Target, ribonuclease 3 from Polyangiaceae (possibly a single domain): MTGVEAIPLFEQALTHPSYAHETHVQDNQRLEFLGDAILGFCVSEFLVQRHPEANEGLLTRMRAALINSEALAAWARLVDLEPCIALGRGAALESRPLQINVLADVVEALVAAVYDAGGLEGARAFVHEIIAEHMQDPTRLVLLDPKSALQEKVQAHGLPAPTYTTVATRGPQHDRLFIVEVKIGDVAYGRGEGRSKKIAERAAALAAAAHFQPPEQLGDTPLPVS

Starting design, an 88-residue minibinder: MSKKKKRKKRRSRSRSLARKIVFNIIKLIILFPKFEKDGDDESIELVKEVFKELMKELKENGNDKAAKRLKRLYKRFKKLFKERKKKR

Predicted starting complex, target first:
């Protein structure tokens, strides 16, 4: 419990440049700079470990979905961070509620403050908690777990679970490309390609989720599968 | 006391309380991996007391979203405590 009971940079992380300008204390900008790098590292580490089949393009999109200004501000609002922030007199009068980027900058600065106090392990724990809320968001879930997201979407409409079928393979054996199709009932909703069946299935699920509409052309609500 | 002085005093006191709450939330989060590795019964009781006091403060100040989030964090601690007992 030593080292984590004090966070020496906590107040500096909460100090907006407008307040520092008026009071001649250090602001949070250097902490924000460091925190951005730590946040990106911790999320990248988490995604690589959780999604060993994801390529770099998908990992990049997943990271962007977890850590953007809106996502960080959402955590800040959840814990009521806004009253904690030291603002200069003019900035405090003009902003209600605080802008998304101001909240996000403070969260990044807090990541750095936690890193200073608890090392990378402490920062990792903090970053994982920040992103945990966003893993419940349906739009982010589509990127993070597209097969589960598609299944939830079709279940909400009473449709059968999606099925995945490899419809083609291409290329030499050491460089094979799989093409997978996803069906809901007898209707094809998407195709995906990948270096493995798992990658191709995830791509197919993403495509289907983007284009899914209930089968109104079928005329009926989903049929129970016996 | 003028309106300006009353408003500044209320802002300062509210900011101090808000900071105490956020500080303790972050502190509990950082402690979780240490308890996962090395937590003992005394440390577990300390976590329970910190959580109890923090929940009381959040409810008294009407911060239901933060209280709900903290409750989810405590559920993770409770699950960890149960898993340790089952190993014995």
């Amino acid at each position: 419990m030593t080292g984590v009971e004090a966070i020496p940079l906590f107040e500096q992380a909460l100090t907006h440049p407008s307040y520092a300008h008026e009071t001649h204390v250090q602001d949070n900008q250097r902490l924000e700079f460091l925190g951005d790098a730590i946040l990106g590292f911790c999320v990248s580490e988490f995604l690589v470990q959780r999604h060993p089949e994801a390529n770099e393009g998908l990992l990049t999109r997943m990271r962007a979905a977890l850590i953007n200004s809106e996502a960080l501000a959402a955590w800040a609002r959840l814990v009521d961070l806004e009253p904690c922030i030291a603002l200069g007199r003019g900035a405090a009068l003009e902003s209600r509620p605080l802008q998304i980027n101001v909240l996000a900058d403070v969260v990044e600065a807090l990541v750095a403050a936690v890193y200073d106090a608890g090392g990378l392990e402490g920062a990792r724990a903090f970053v994982h908690e920040i992103i945990a809320e966003h893993m419940q968001d349906p739009t982010r879930l589509v990127l993070l777990d597209p097969k589960s997201a598609l299944q939830e979407k079709v279940q909400a409409h009473g449709l059968p679970a999606p099925t995945y079928t490899t419809v083609a393979t291409r290329g030499p054996q050491h460089d094979r490309l799989f093409i997978v199709e996803v069906k809901i009932g007898d209707v094809a909703y998407g195709r995906g390609e990948g270096r493995s069946k798992k990658i191709a299935e995830r791509a197919a699920a993403l495509a289907a989720a983007a284009h899914f509409q209930p089968p109104e052309q079928l005329g009926d609500t989903p049929l129970p599968v016996s | 006391m003028s309106k300006k002085k009353k408003r500044k005093k209320r802002r300062s006191r509210s900011r101090s309380l808000a900071r105490k709450i956020v500080f303790n939330i972050i502190k509990l989060i950082i402690l979780f991996p240490k308890f996962e590795k090395d937590g003992d019964d005394e440390s577990i009781e300390l976590v329970k007391e910190v959580f109890k006091e923090l929940m009381k403060e959040l409810k008294e100040n009407g911060n239901d979203k933060a209280a709900k989030r903290l409750k989810r964090l405590y559920k993770r601690f409770k699950k960890l405590f149960k898993e340790r007992k089952k190993k014995r």

The target site was a largely nonpolar patch including I7, F10, L14, L78, V79, C84, V114 and F126, bordered by acidic residues such as E11, D80, E129 and E133. The binder laid helix 2 across it, with helix 4 reaching the edge. All structures and binding outcomes here were computed, and none was measured. Substitutions are in the binder, and the residues they contact belong to the target.

## Variant 1: F23Y, K85A

F23, on helix 2, rested against I7 and F10, while K85, on helix 4, had no lasting contact. The pair probably left the binder holding the target about as tightly, by prediction. Y23 kept the ring contacts and added hydrogen bonds to the backbone of E5 and I7, but L31 and L46 lost M1. A85 stayed clear of the target. The parent sequence was unchanged.

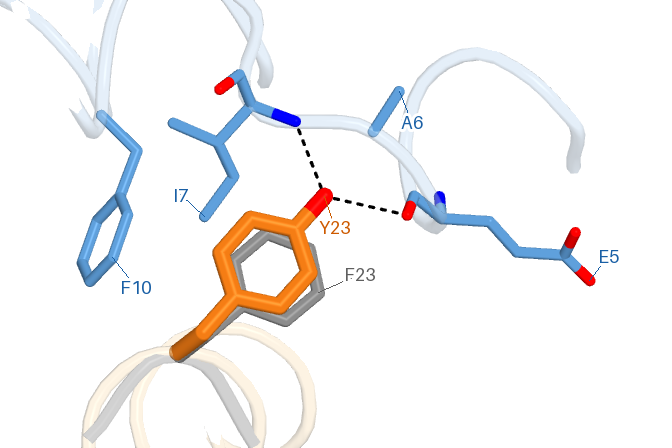
F23Y near target E5, I7 and F10, with the old side chain gray, the new one orange and target residues blue. The close-ups each come from a single predicted structure, whose polar contacts are dashed; the text goes by what most predictions agree on, which may be fewer bonds.

## Variant 2: K27L, L46Y

K27, on helix 2, lay against E5, and L46, on helix 3, against M1. Here the substitutions kept predicted binding steady. L27 made no stable contact, Y46 still met M1, and L31 lost M1 and V4. These contacts near the target's N-terminus seemed to matter little. Neither substitution was kept.

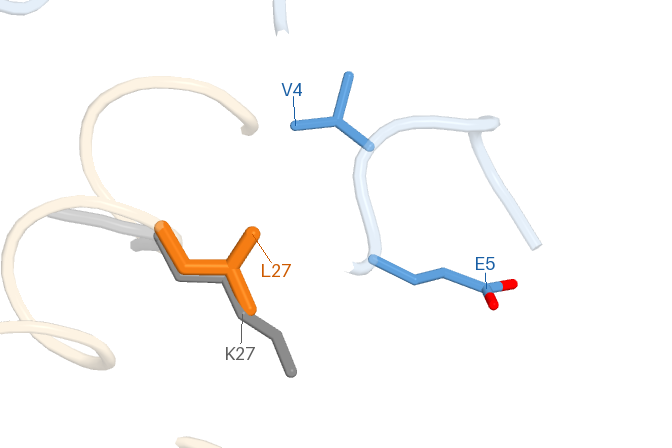
K27L beside target V4 and E5.

## Variant 3: V22T, K65R

V22, on helix 2, nestled among F10, L81 and C84, while K65, on helix 4, only grazed L78. Relative to the parent sequence, the predicted outcome was a loss. T22 retained only F10 and I25 lost V79, although R65 settled against L78. A hydroxyl in a nonpolar hollow was the likely cost, but R65 could not be excluded. Both were dropped.

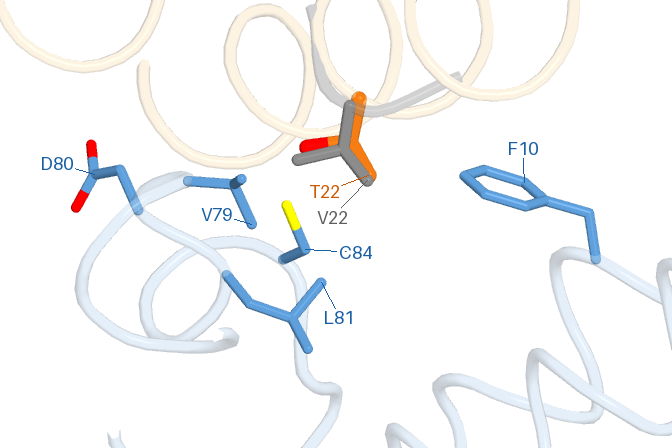
V22T with target F10, L81 and C84.

## Variant 4: A18F, K37R

Both sites were on helix 2, where A18 touched P83 and K37 formed a salt bridge with E121. With these substitutions, predicted binding weakened sharply. The complex could not be modelled reliably, leaving no new contacts to inspect. Because arginine preserves the charge, crowding by the large F18 ring seemed the likelier cause. The parent sequence stood.

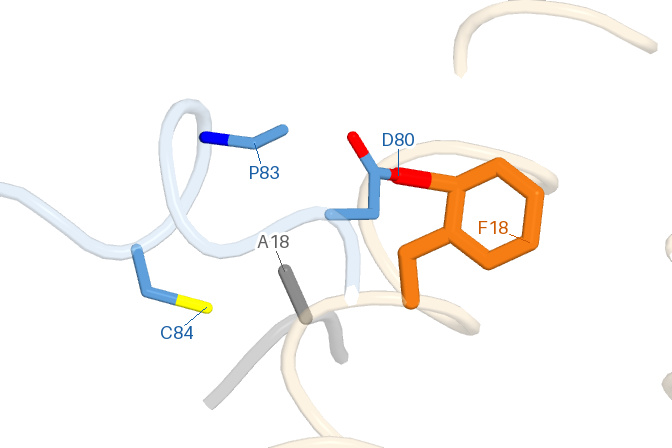
A18F near target D80, P83 and C84.

## Variant 5: R19A, I29E

On helix 2, R19 lay along F10, L14 and C84 and hydrogen-bonded to the C84 backbone. I29 covered A125, F126 and E129. For predicted binding, the pair was severely detrimental, and no trustworthy bound structure emerged. E29 would have put a negative charge against nonpolar surface and beside E129, a plausible cause, though the effect of shortening R19 could not be separated. Both were discarded.

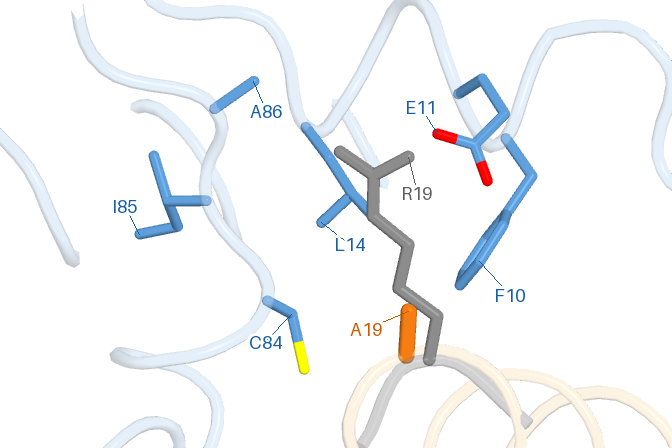
R19A with target F10, L14 and C84.

## Variant 6: N61Y, A66L

N61, on helix 3, had no persistent contact, and A66, on helix 4, just brushed L78 and V79. Predicted affinity went up. Y61 lay against D80 and hydrogen-bonded to it, while L66 packed against V79. Elsewhere, R19 gained a salt bridge with E11, V22 reached V79 and I26 reached I7, though R15, A18 and R19 each shed some packing. The larger side chains probably filled unused space at the rim, but their shares were not resolved. This variant became the parent sequence.

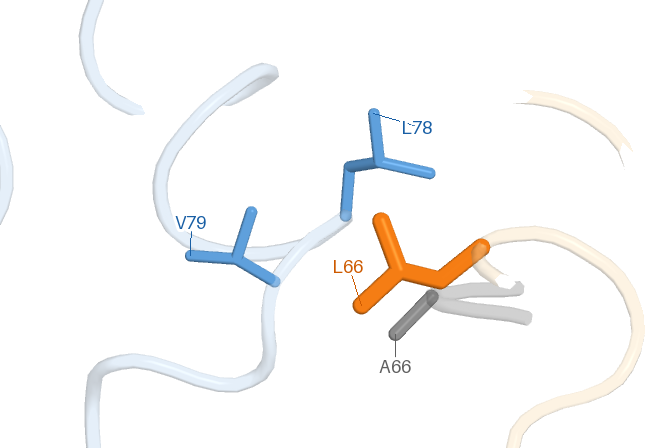
A66L beside target L78 and V79.

## Variant 7: V22L, F23Y

V22 now contacted F10, V79 and L81, and F23 still met I7 and F10. The modelled binder probably held the target just as tightly. L22 reached L14 and C84 but left L81, Y23 hydrogen-bonded to the I7 backbone, and I25 lost V79. The hollow apparently accepted a larger nonpolar residue without rewarding it. Neither was carried forward.

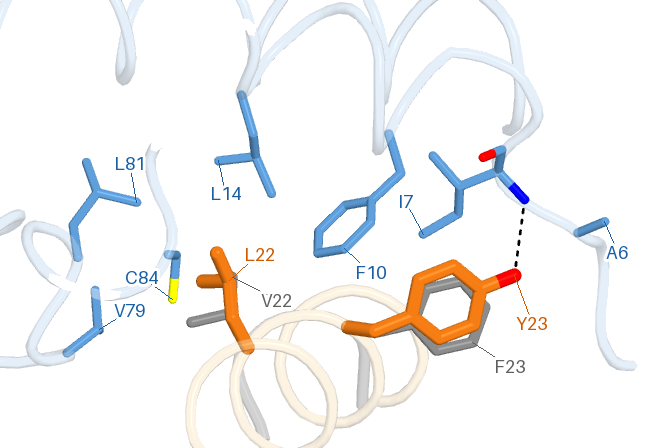
V22L and F23Y among target I7, F10, L14, V79 and C84.

## Variant 8: I25Q, I26L

On helix 2, I25 touched V79, and I26 sat among I7, F10, V114 and F126. Here the pair held predicted binding level. L26 kept the same partners, whereas Q25 only skimmed W75 and V79. I30 gained I7 and G118, and R76 lost its salt bridge with E129. Small gains and losses may have cancelled. The parent sequence was retained.

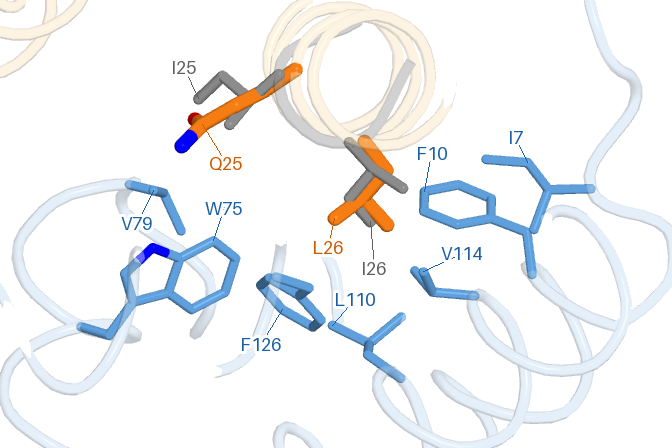
I26L and I25Q with target I7, F10, V79, V114 and F126.

## Variant 9: R15K, K27L

R15, on helix 2, loosely bordered the stretch from P83 to A86. K27 touched V4 and formed a salt bridge with E5. Against the parent sequence, the computed outcome was a wash. K15 rested on P83, and L27 gave up the salt bridge, scarcely reaching A6 and I7. That peripheral charge pair seemed dispensable. Neither substitution was adopted.

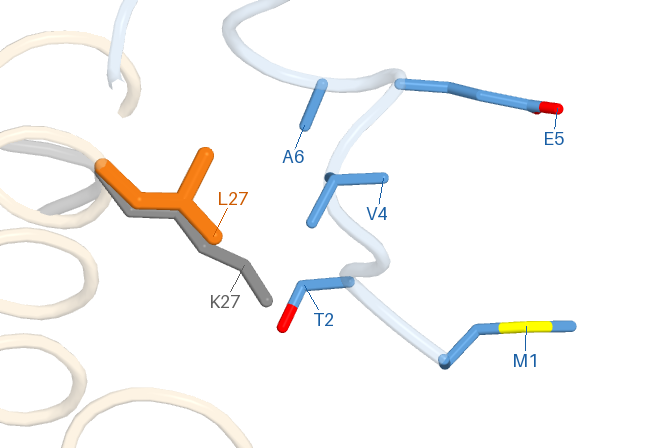
K27L near target V4, E5 and A6.

## Variant 10: R19D, F23M

R19 paired with E11, lay along L14 and C84, and hydrogen-bonded to the C84 backbone. F23 covered I7 and F10. With these substitutions, predicted binding fell steeply. D19 lost all those partners and touched only F10, while M23 kept I7 and F10. Repulsion between D19 and E11 was a likely cause, although losing the aromatic ring may have contributed. Both were rejected.

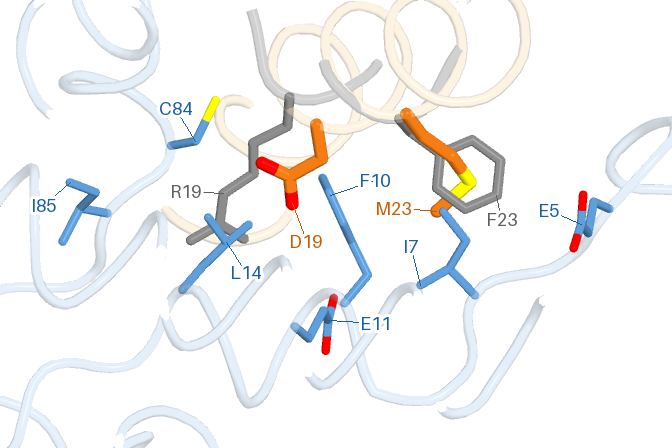
R19D and F23M with target I7, F10, E11, L14 and C84.

## Variant 11: I26L, L46Q

I26 occupied its place among I7, F10, V114 and F126, while L46 made only glancing contact with M1 and T2. For predicted binding, this pair was beneficial. L26 kept those partners, Q46 grazed V4, and I30 again gained I7 and G118. Leucine may have helped helix 2 settle, but I26L had brought no net gain alongside I25Q, and the contacts did not show which substitution mattered. This variant became the parent sequence.

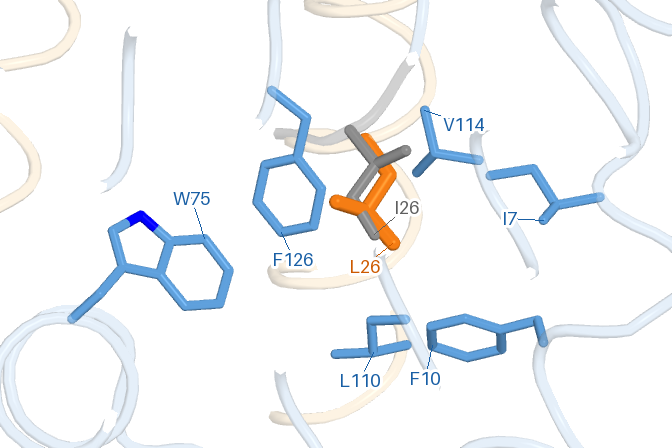
I26L among target I7, F10, V114 and F126.

## Variant 12: R19V, R69K

R19 still engaged E11, L14 and C84. R69, on helix 4, touched L78, formed salt bridges with E129 and E133, and hydrogen-bonded to the E129 backbone. Predicted affinity stayed flat. V19 packed against F10 and C84, and K69 kept only the E129 salt bridge. R15 picked up a hydrogen bond to the C84 backbone, and L26 reached W75. These gains may have offset the lost polar contacts, so neither arginine appeared essential. The parent sequence stood.

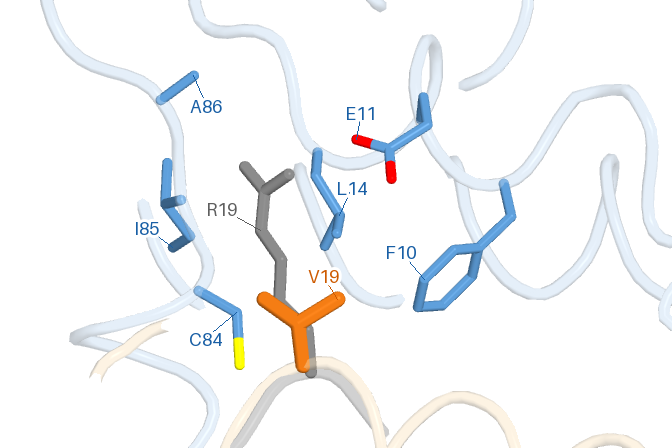
R19V with target F10, E11, L14 and C84.

## Variant 13: R19K, V22L

R19 had the same partners, and V22 contacted F10, V79 and L81. In the model, the pair probably left binding about as tight as before. K19 preserved the E11 salt bridge and C84 packing. L22 kept F10 but traded V79 and L81 for L14, W75, C84 and L110, apparently an even exchange. Neither was kept.

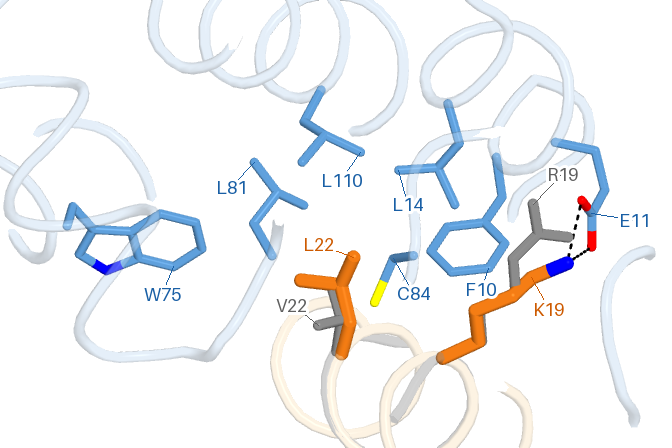
V22L and R19K with target F10, E11, L14, W75 and C84.

## Variant 14: R19K, F23Y

R19 spanned E11, L14 and C84, and F23 met I7 and F10. Here the substitutions left predicted binding unchanged. K19 kept those partners but lacked the backbone hydrogen bond, and Y23 added one to the I7 backbone. Preserving the charge and the ring seemed sufficient. The parent sequence was retained.

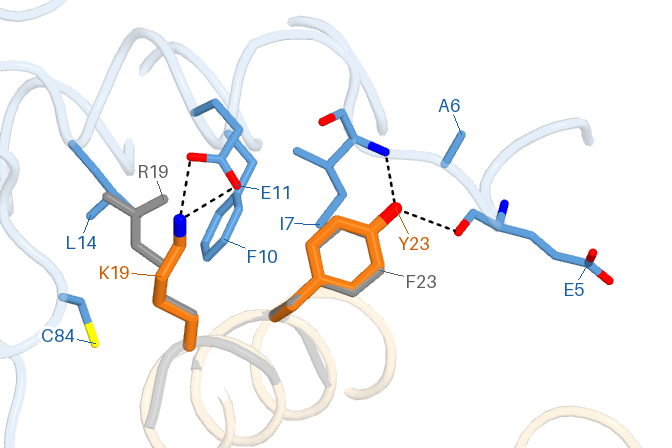
R19K and F23Y with target I7, F10, E11, L14 and C84.

## Variant 15: R15K, F23Y

R15 hydrogen-bonded to the P83 backbone, and F23 lay on I7 and F10. Compared with the parent sequence, the predicted result was a draw. K15 merely brushed P83, K27 reached I7, and Y23 again bonded to the I7 backbone, perhaps only repaying the cost of taking its hydroxyl out of water. Neither was carried forward.

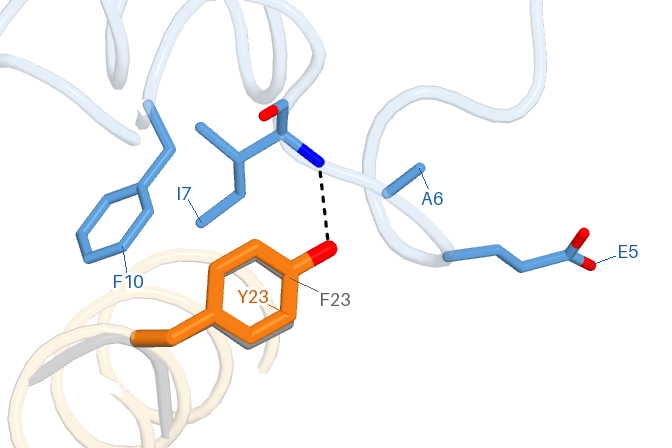
F23Y beside target E5, I7 and F10.

## The final design

The best design was variant 11, carrying I26L, L46Q, N61Y and A66L. It was predicted to bind far better than the start, with a confidently modelled interface.

Final sequence: MSKKKKRKKRRSRSRSLARKIVFNILKLIILFPKFEKDGDDESIEQVKEVFKELMKELKEYGNDKLAKRLKRLYKRFKKLFKERKKKR

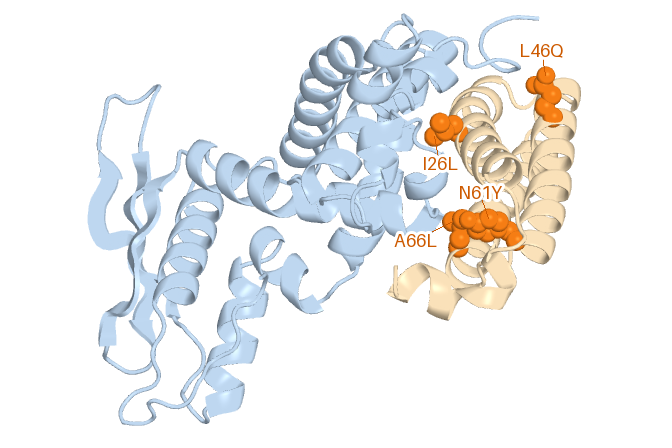
The final complex, with the target pale blue, the binder pale orange and side chains that differ from the start as orange spheres.

## What the target wanted

The predictions favored a nonpolar face on helix 2, with binder positions 22, 23, 25, 26, 29 and 30 covering target I7, F10, V79, V114 and F126. Valine or leucine suited 22, phenylalanine or tyrosine suited 23, and leucine or isoleucine suited 26. At the rim, they favored binder Y61 and L66 together, against target D80 and V79.

Basic residues at binder 19 and 69 complemented target E11, E129 and E133, though lysine was tolerated at both and valine at 19. The side chains tried at 15 and 27 made little apparent difference.

The predictions disfavored variants with an acidic residue at binder 19 or 29, threonine at 22 or a bulky ring at 18. Each came with a second substitution, so these cautions remained inferences.